Student: The target is a YbjN domain-containing protein from a Planctomycetota bacterium, possibly just one domain. The binder is a nanobody, numbered sequentially rather than by an antibody scheme.

Target: MDIDTLINDLAREREWNLLYLRDEDSYRITMRTPGDRFQDVYVSFRQDDEGSWVASIWSVVSDADDFDFSDPRELLRFNWRNIYGSLALRGEQVVLLQNQFAEEANWNEVGRAIHSIGLNADSMEKGIYGDRDEN

Starting nanobody: QVQLVESGGGLVQAGGSLRLSCAASGISPSNTVMAWYRQDPGKQRALVARILNPRVISYDDSVKGRFTISRDNAKNTVHLQMNSLKPEDTAVYYCNAYRVLRGKEYWGQGTQVTVSS

Here is the predicted structure of the unmutated complex.
Amino acid sequence: MDIDTLINDLAREREWNLLYLRDEDSYRITMRTPGDRFQDVYVSFRQDDEGSWVASIWSVVSDADDFDFSDPRELLRFNWRNIYGSLALRGEQVVLLQNQFAEEANWNEVGRAIHSIGLNADSMEKGIYGDRDEN
Amino acid sequence: QVQLVESGGGLVQAGGSLRLSCAASGISPSNTVMAWYRQDPGKQRALVARILNPRVISYDDSVKGRFTISRDNAKNTVHLQMNSLKPEDTAVYYCNAYRVLRGKEYWGQGTQVTVSS
């Protein structure tokens, strides 16, 4: 099952709101999160140097200027500990990001990654900003 | 072991000032949001002020302009300067720490603030 079919099937099953962003070749998935909140998770596609398709699953945590970078080793330890997604900079934003091969995608893995990344990014955002709607 | 110890509460006349302090131990100040909550009898705790760093501070609307939150990472302390106190500010005030990267929350035991008319 290719990842496009998988993402559409996952969104239907989980009742996630799904939008395809043609100009960016990306899906935007909006999920409900604890506290009557919502979080967007993006799935973007690119090819590696061997021509294999890679899916990038990512969700925004905060503006980079609002994030605490004072202990970089703590951030690296978090990335080792955290199973779904790692902290990364995407332009002026801190995101949780997971890259994986898109071909022969596993339903269980993709669904768990999207859900976990969305929940964790929202939790971090809420921890940083409180109840403000920043993402 | 994480400990949060509040001090500086007490009785003060309306229009007066108090400075609450919270000493944190066993917790890194990095990626830790410090906050003050208040609790009225029979109600859930409500946020008063929170700080991650000087760029990321927020206040409840009822205290904006009167209360100031600050922190000293070297001493691992957080303070709430409470000016122009009103009788409705009477409550138990709790220190709170939230570790962003672990999703863990910690509470102090609380300090009573009483504002007499």
């Amino acid at each position: 099952m290719d990842i496009d079919t998988l993402i559409n099937d996952l969104a239907r099953e989980r009742e996630w709101n799904l939008l395809y962003l043609r100009d960016e070749d990306s899906y935007r998935i909006t999920m409900r999160t604890p506290g009557d909140r919502f979080q967007d998770v993006y799935v973007s596609f690119r090819q590696d140097d061997e021509g294999s398709w890679v899916a990038s699953i990512w969700s925004v945590v905060s503006d980079a200027d609002d994030f605490d970078f004072s202990d970089p080793r703590e951030l690296l330890r978090f990335n080792w500990r955290n199973i779904y997604g790692s902290l990364a900079l995407r332009g002026e934003q801190v995101v949780l990001l997971q890259n994986q091969f898109a071909e022969e995608a596993n339903w269980n893995e993709v669904g768990r990654a999207i859900h976990s990344i969305g929940l964790n990014a929202d939790s971090m955002e809420k921890g940083i900003y409180g109840d403000r709607d920043e993402n | 072991q994480v400990q949060l110890v509040e001090s500086g509460g007490g009785l003060v006349q309306a229009g007066g000032s108090l400075r609450l302090s919270c000493a944190a131990s066993g917790i890194s100040p990095s990626n830790t949001v410090m906050a003050w909550y208040r609790q009225d009898p029979g109600k859930q705790r409500a946020l008063v002020a929170r700080i991650l760093n000087p760029r990321v501070i927020s206040y409840d609307d009822s205290v904006k302009g009167r209360f100031t939150i600050s922190r000293d990472n070297a001493k691992n302390t957080v303070h709430l300067q409470m000016n122009s106190l009103k009788p409705e500010d009477t409550a138990v005030y709790y220190c709170n720490a939230y570790r962003v990267l672990r999703g863990k929350e910690y509470w102090g035991q609380g300090t009573q603030v009483t504002v007499s008319s």

Where is the site?

Tutor: Mostly on helices and loops, within target residues D65 to L87 and S123 to G130. All structures and effects of edits here are computed, not measured. Each step edits the best design so far.

Student: Take Y98K+L101R, in CDR3. Y98 touches target G127 and hydrogen-bonds to S123; L101 contacts target E74, F78 and R81. Is the binder predicted to become less sticky?

Tutor: Yes, much less, with no reliable pose. Positive charge may suit F78 and R81 poorly, but either edit could be responsible.

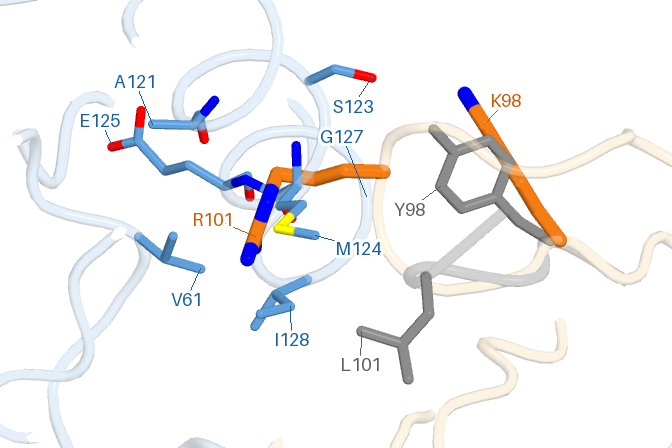
Y98K+L101R overlaid on the earlier pose near target S123, M124 and G127, with old side chains gray, new ones orange and target residues blue. Only one of the repeated predictions is pictured each time, with dashes for its possible hydrogen bonds; only those that persist from model to model count as bonds in the text.

Student: R50L+L101Y again replaces that leucine, along with CDR2's R50, which hydrogen-bonds to the target backbone at G127, I128 and Y129. Does the modelled grip tighten?

Tutor: Seemingly not; it loosens greatly, and placement becomes uncertain. Leucine's side chain cannot make those bonds, though the bulkier tyrosine may also hurt.

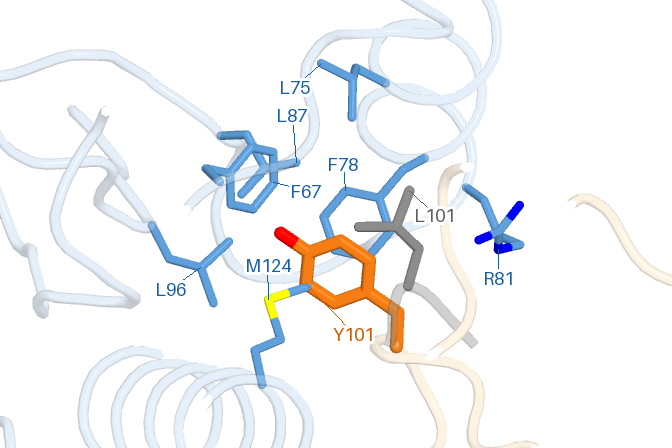
L101Y overlaid on the earlier pose near target L75, F78 and R81.

Student: V33, in CDR1, only grazes target G127 and I128. Does V33F improve predicted binding, or is it a liability?

Tutor: It's a severe liability, leaving no convincing complex. There is probably no room for a ring.

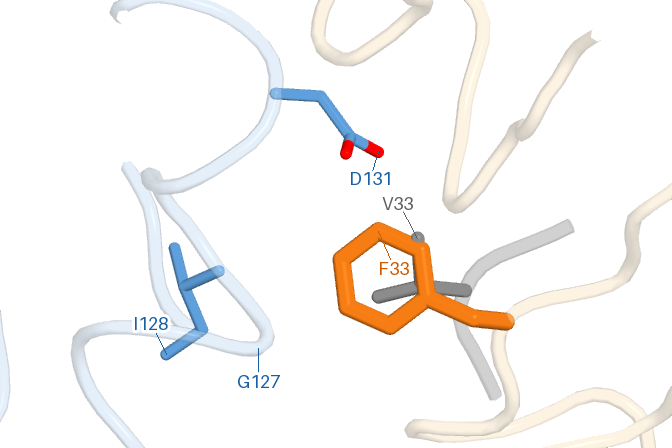
V33F beside target G127 and I128.

Student: Should I prioritize N31G+L101E? CDR1's N31 hydrogen-bonds to target D68 and E74, and L101 lies against E74 and F78.

Tutor: No; predicted binding falls sharply, without a settled pose. Glycine gives up side-chain bonds and glutamate may repel E74, but their effects are inseparable here.

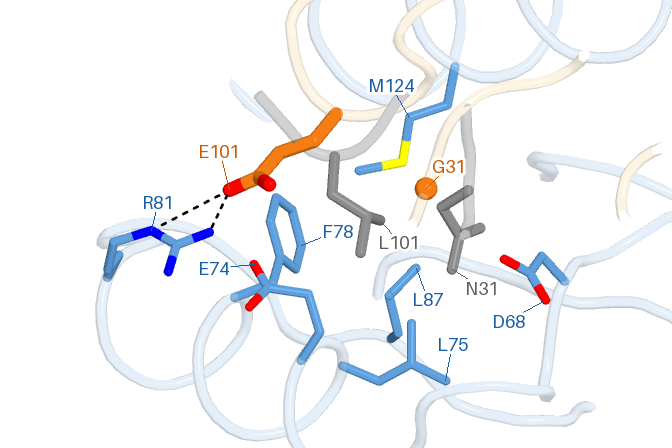
N31G+L101E near target D68, E74 and F78.

Student: L52, in CDR2, rests on target I128. After L52E, is the binder expected to attach better?

Tutor: No, far less well, and no dependable pose emerges. A charge likely makes a poor partner for nonpolar I128, especially with target aspartates nearby. The starting design still stands.

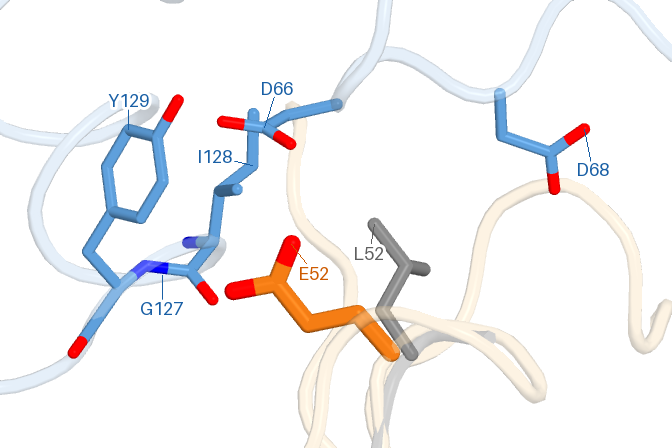
L52E overlaid on the earlier pose near target D66, D68 and I128.

Student: CDR3's R102 lies against target R81, another positive residue. Predicted verdict on R102Y?

Tutor: Beneficial, so it carries forward. Tyrosine keeps the R81 contact, presumably without the repulsion. Binder Y98 gains a hydrogen bond to the backbone of target S123, while L101 loses its backbone bond to R81.

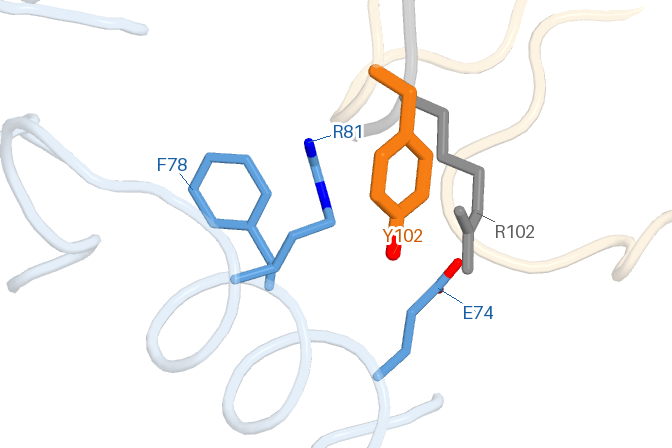
R102Y near target E74, F78 and R81.

Student: S30, in CDR1, hydrogen-bonds to target S70. Does S30R make the binder less sticky in the prediction?

Tutor: No, about equally sticky, so serine stays. Arginine leans on target S70 and D71, perhaps offsetting the lost bond.

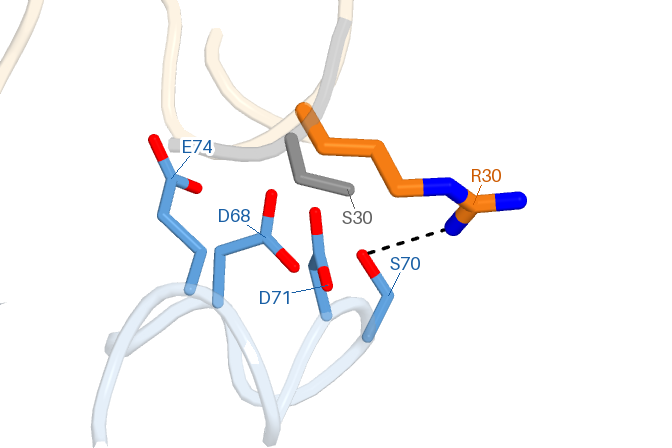
S30R near target S70 and D71.

Student: L101 now touches target E74, L75 and F78. Is L101F predicted to hold on more tightly?

Tutor: Seemingly not; its grip loosens. The ring additionally reaches target F67 and L87, and the backbone bond to R81 returns, but binder Y98 loses its bond to the S123 backbone. Leucine may simply fit better; extra contacts guarantee nothing.

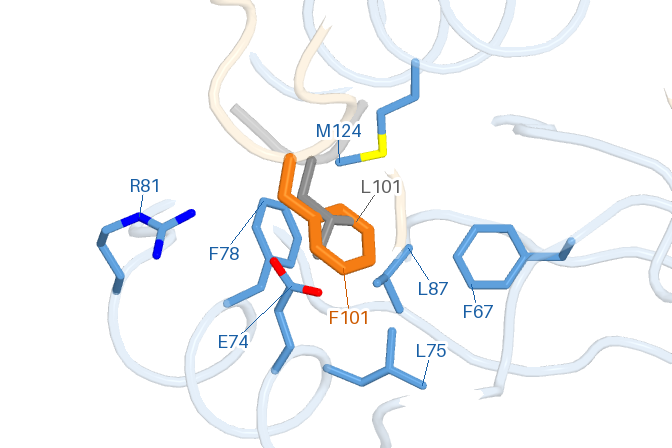
L101F among target F67, L75, F78 and L87.

Student: In N31F+G103S, N31 hydrogen-bonds to target D68, and CDR3's G103 just brushes target S123. Predicted improvement or liability?

Tutor: It improves binding in the prediction, and both edits are kept. F31 retains a backbone bond to D68 and meets target F67, L75 and I128, while S103 still only brushes S123. Binder Y102 gains a hydrogen bond to target E74, though R99 loses its salt bridge there and Y98 its bonds to S123. Covering nonpolar surface plausibly helps, but neither edit is isolated.

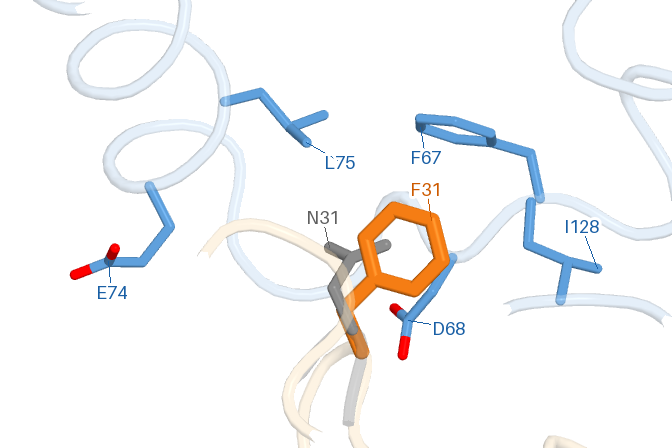
N31F near target F67, D68, L75 and I128.

Student: Should I prioritize L52I+S103R? L52 sits against target I128, and S103 hardly reaches target S123.

Tutor: No; expected binding drops steeply, with no trustworthy pose. Isoleucine's different branching or arginine's bulk could be responsible; such sparse contacts don't settle it.

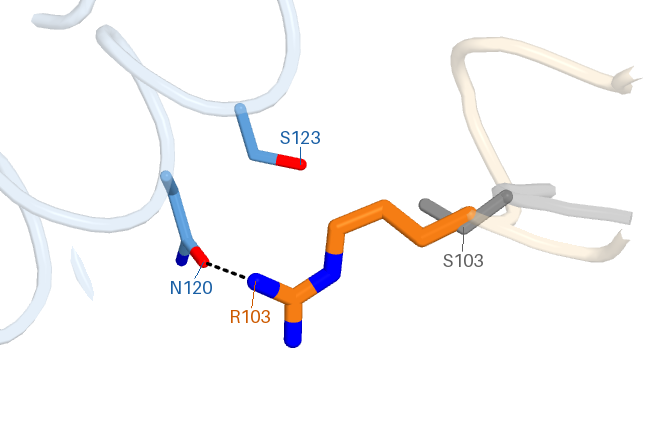
S103R near target N120 and S123.

Student: Consider F31L+N53L. F31 touches target F67, D68, L75 and I128; CDR2's N53 hydrogen-bonds to the backbone of target D66. Is attachment predicted to improve?

Tutor: Yes, it attaches better, and both carry forward. L31 keeps F67 and D68, and L53 lies against D66 and D68. Binder R99 regains its salt bridge with target E74, and V100 gains contact with I128. The leucines may let the loops settle better, though they share the credit.

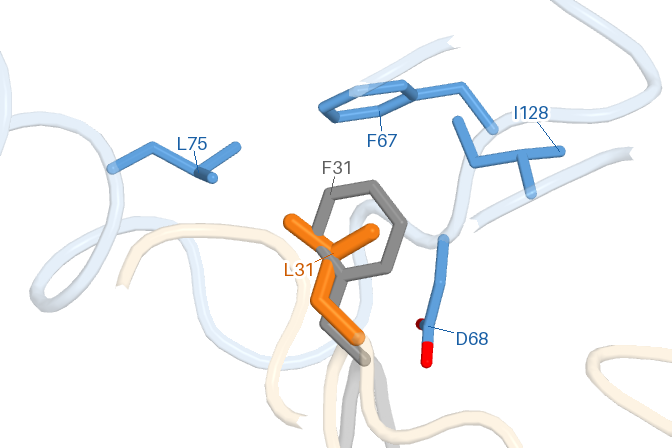
F31L near target F67, D68, L75 and I128.

Student: In CDR2, R50 bonds to the backbone of target G127 and I128, and R55 to that of D65. Predicted verdict on R50Y+R55K?

Tutor: Strongly detrimental, and the pose moves. Y50 bonds to the backbone of target Y129 instead, while K55 scarcely reaches D65 and D66. Arginine's reach and multiple hydrogen-bond donors may matter at either position.

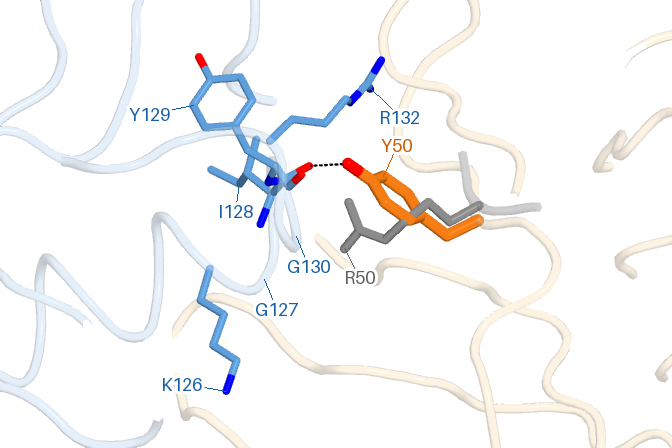
R50Y near target G127, I128 and Y129.

Student: CDR3's V100 nestles against target M124 and I128. Does V100I reduce predicted stickiness?

Tutor: Yes. Isoleucine keeps M124 but loses I128, and binder R99's salt bridge breaks, although L31 and Y98 gain contacts. The extra carbon probably disturbs a snug fit.

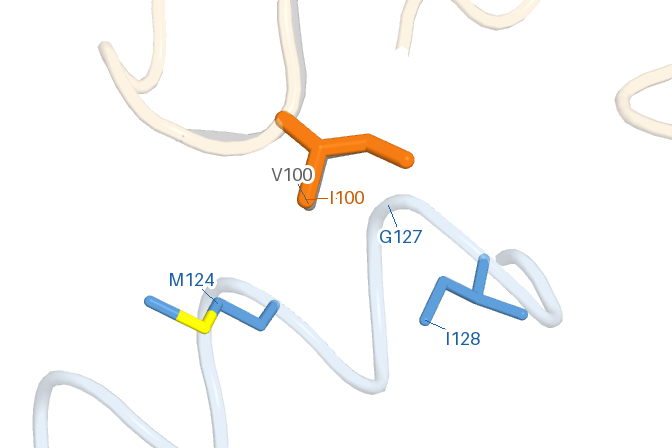
V100I beside target M124 and I128.

Student: CDR2's V56 touches target D66 and I128. Does V56T hold on more tightly in the model?

Tutor: Seemingly not; its grip loosens. Threonine keeps only D66, and binder R55 loses its bond to target D65. The shapes are similar, so swapping a methyl for a hydroxyl beside I128 is the likely cost.

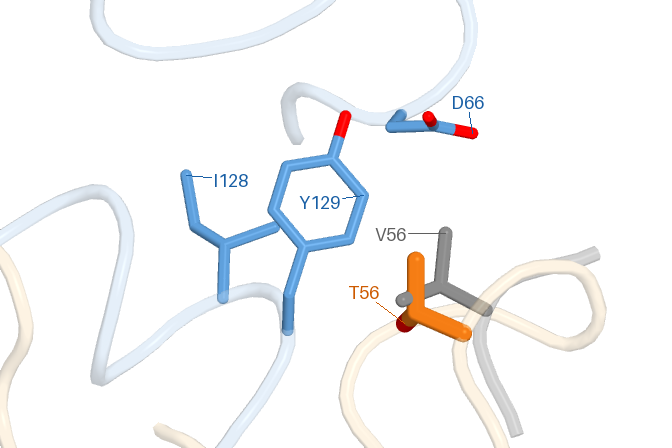
V56T near target D66 and I128.

Student: S30P+R50V replaces the residues bonding to target S70 and the G127 and I128 backbone. Is it expected to improve binding, or be a liability?

Tutor: It's a major liability, with no clear placement. Neither new side chain can hydrogen-bond. S30R gave up its bond at little predicted cost, so R50V is suspect, but proline could also distort CDR1.

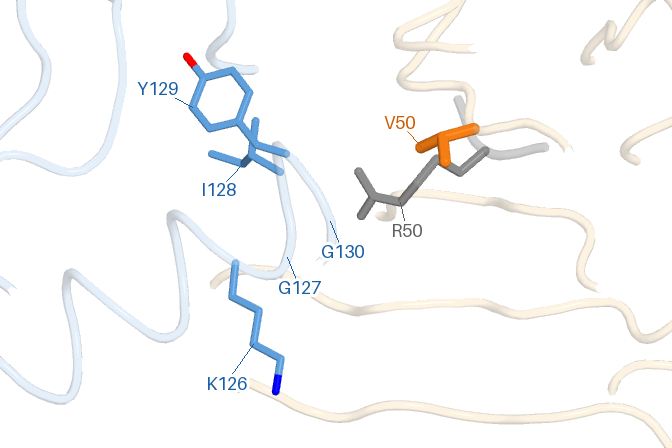
R50V near target G127, I128 and Y129.

Student: R55 lies against target D65 and bonds to its backbone. Should I prioritize R55A?

Tutor: No; computed binding falls. Alanine makes no lasting target contact, suggesting that arginine's reach to this acidic edge contributes.

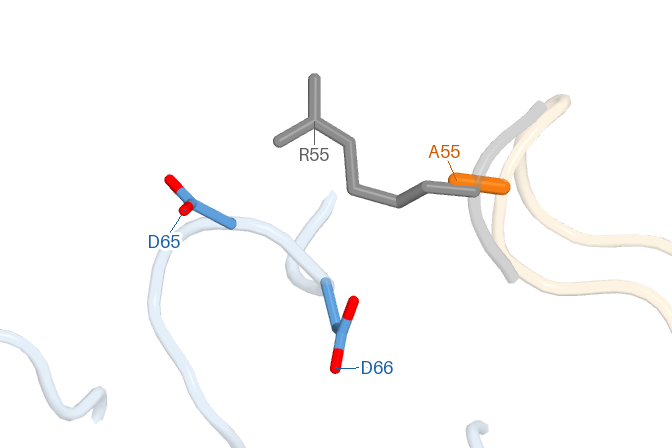
R55A near target D65 and D66.

Student: L31 touches target F67 and D68, bonding to D68 through its backbone. After L31Y, is the binder predicted to attach better?

Tutor: No, far less well. Tyrosine adds target D71, E74 and L75, with hydrogen bonds to the D68 and D71 backbone. However, binder R99 loses its salt bridge and L53 its contact with target D66. Phenylalanine was accommodated in an earlier design, so the hydroxyl may force an awkward fit, though the contacts don't fully explain the drop.

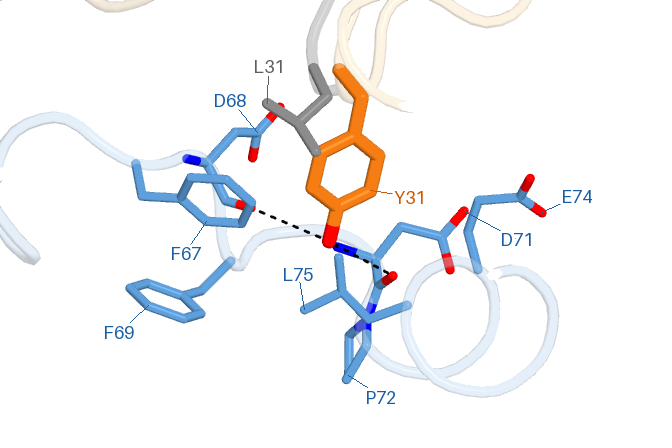
L31Y near target F67, D68, D71 and E74.

Student: Which design is best overall?

Tutor: The one carrying N31L+N53L+R102Y+G103S. It has a confidently modelled interface and far better predicted binding than the start.

Final nanobody: QVQLVESGGGLVQAGGSLRLSCAASGISPSLTVMAWYRQDPGKQRALVARILLPRVISYDDSVKGRFTISRDNAKNTVHLQMNSLKPEDTAVYYCNAYRVLYSKEYWGQGTQVTVSS

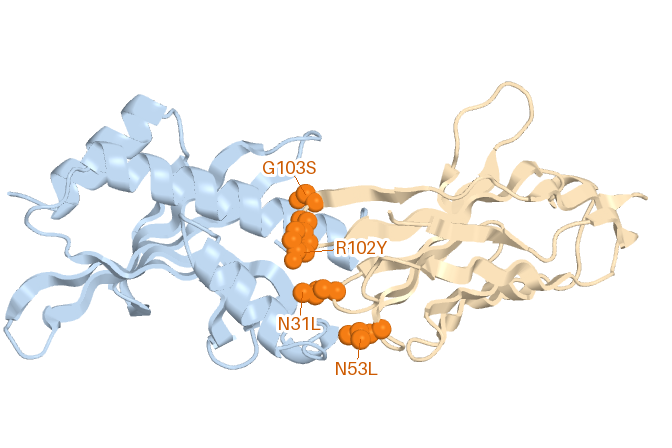
The final complex, with the target pale blue, the binder pale orange and side chains differing from the start as orange spheres.

Student: What does this target want from a binder?

Tutor: The predictions favor modestly sized nonpolar side chains: binder L52, V56 and V100 around target I128, L101 against F78, and L31 against F67. L53, beside target D66 and D68, is supported only as part of a pair.

Around these, they favor arginines: R50 at the target's G127 and I128 backbone, R55 at D65, and R99 at E74. R50 was only changed in pairs and R99 never, so their importance is less certain. Facing target R81, tyrosine is preferred over arginine at binder position 102. Binder Y98 touches target G127 and S103 bonds to S123, while position 30 accepts serine or arginine.

The predictions argue against extra bulk at binder positions 33, 100 and 101, tyrosine at 31, charged or polar replacements at 52 and 56, and trimming R55 to alanine.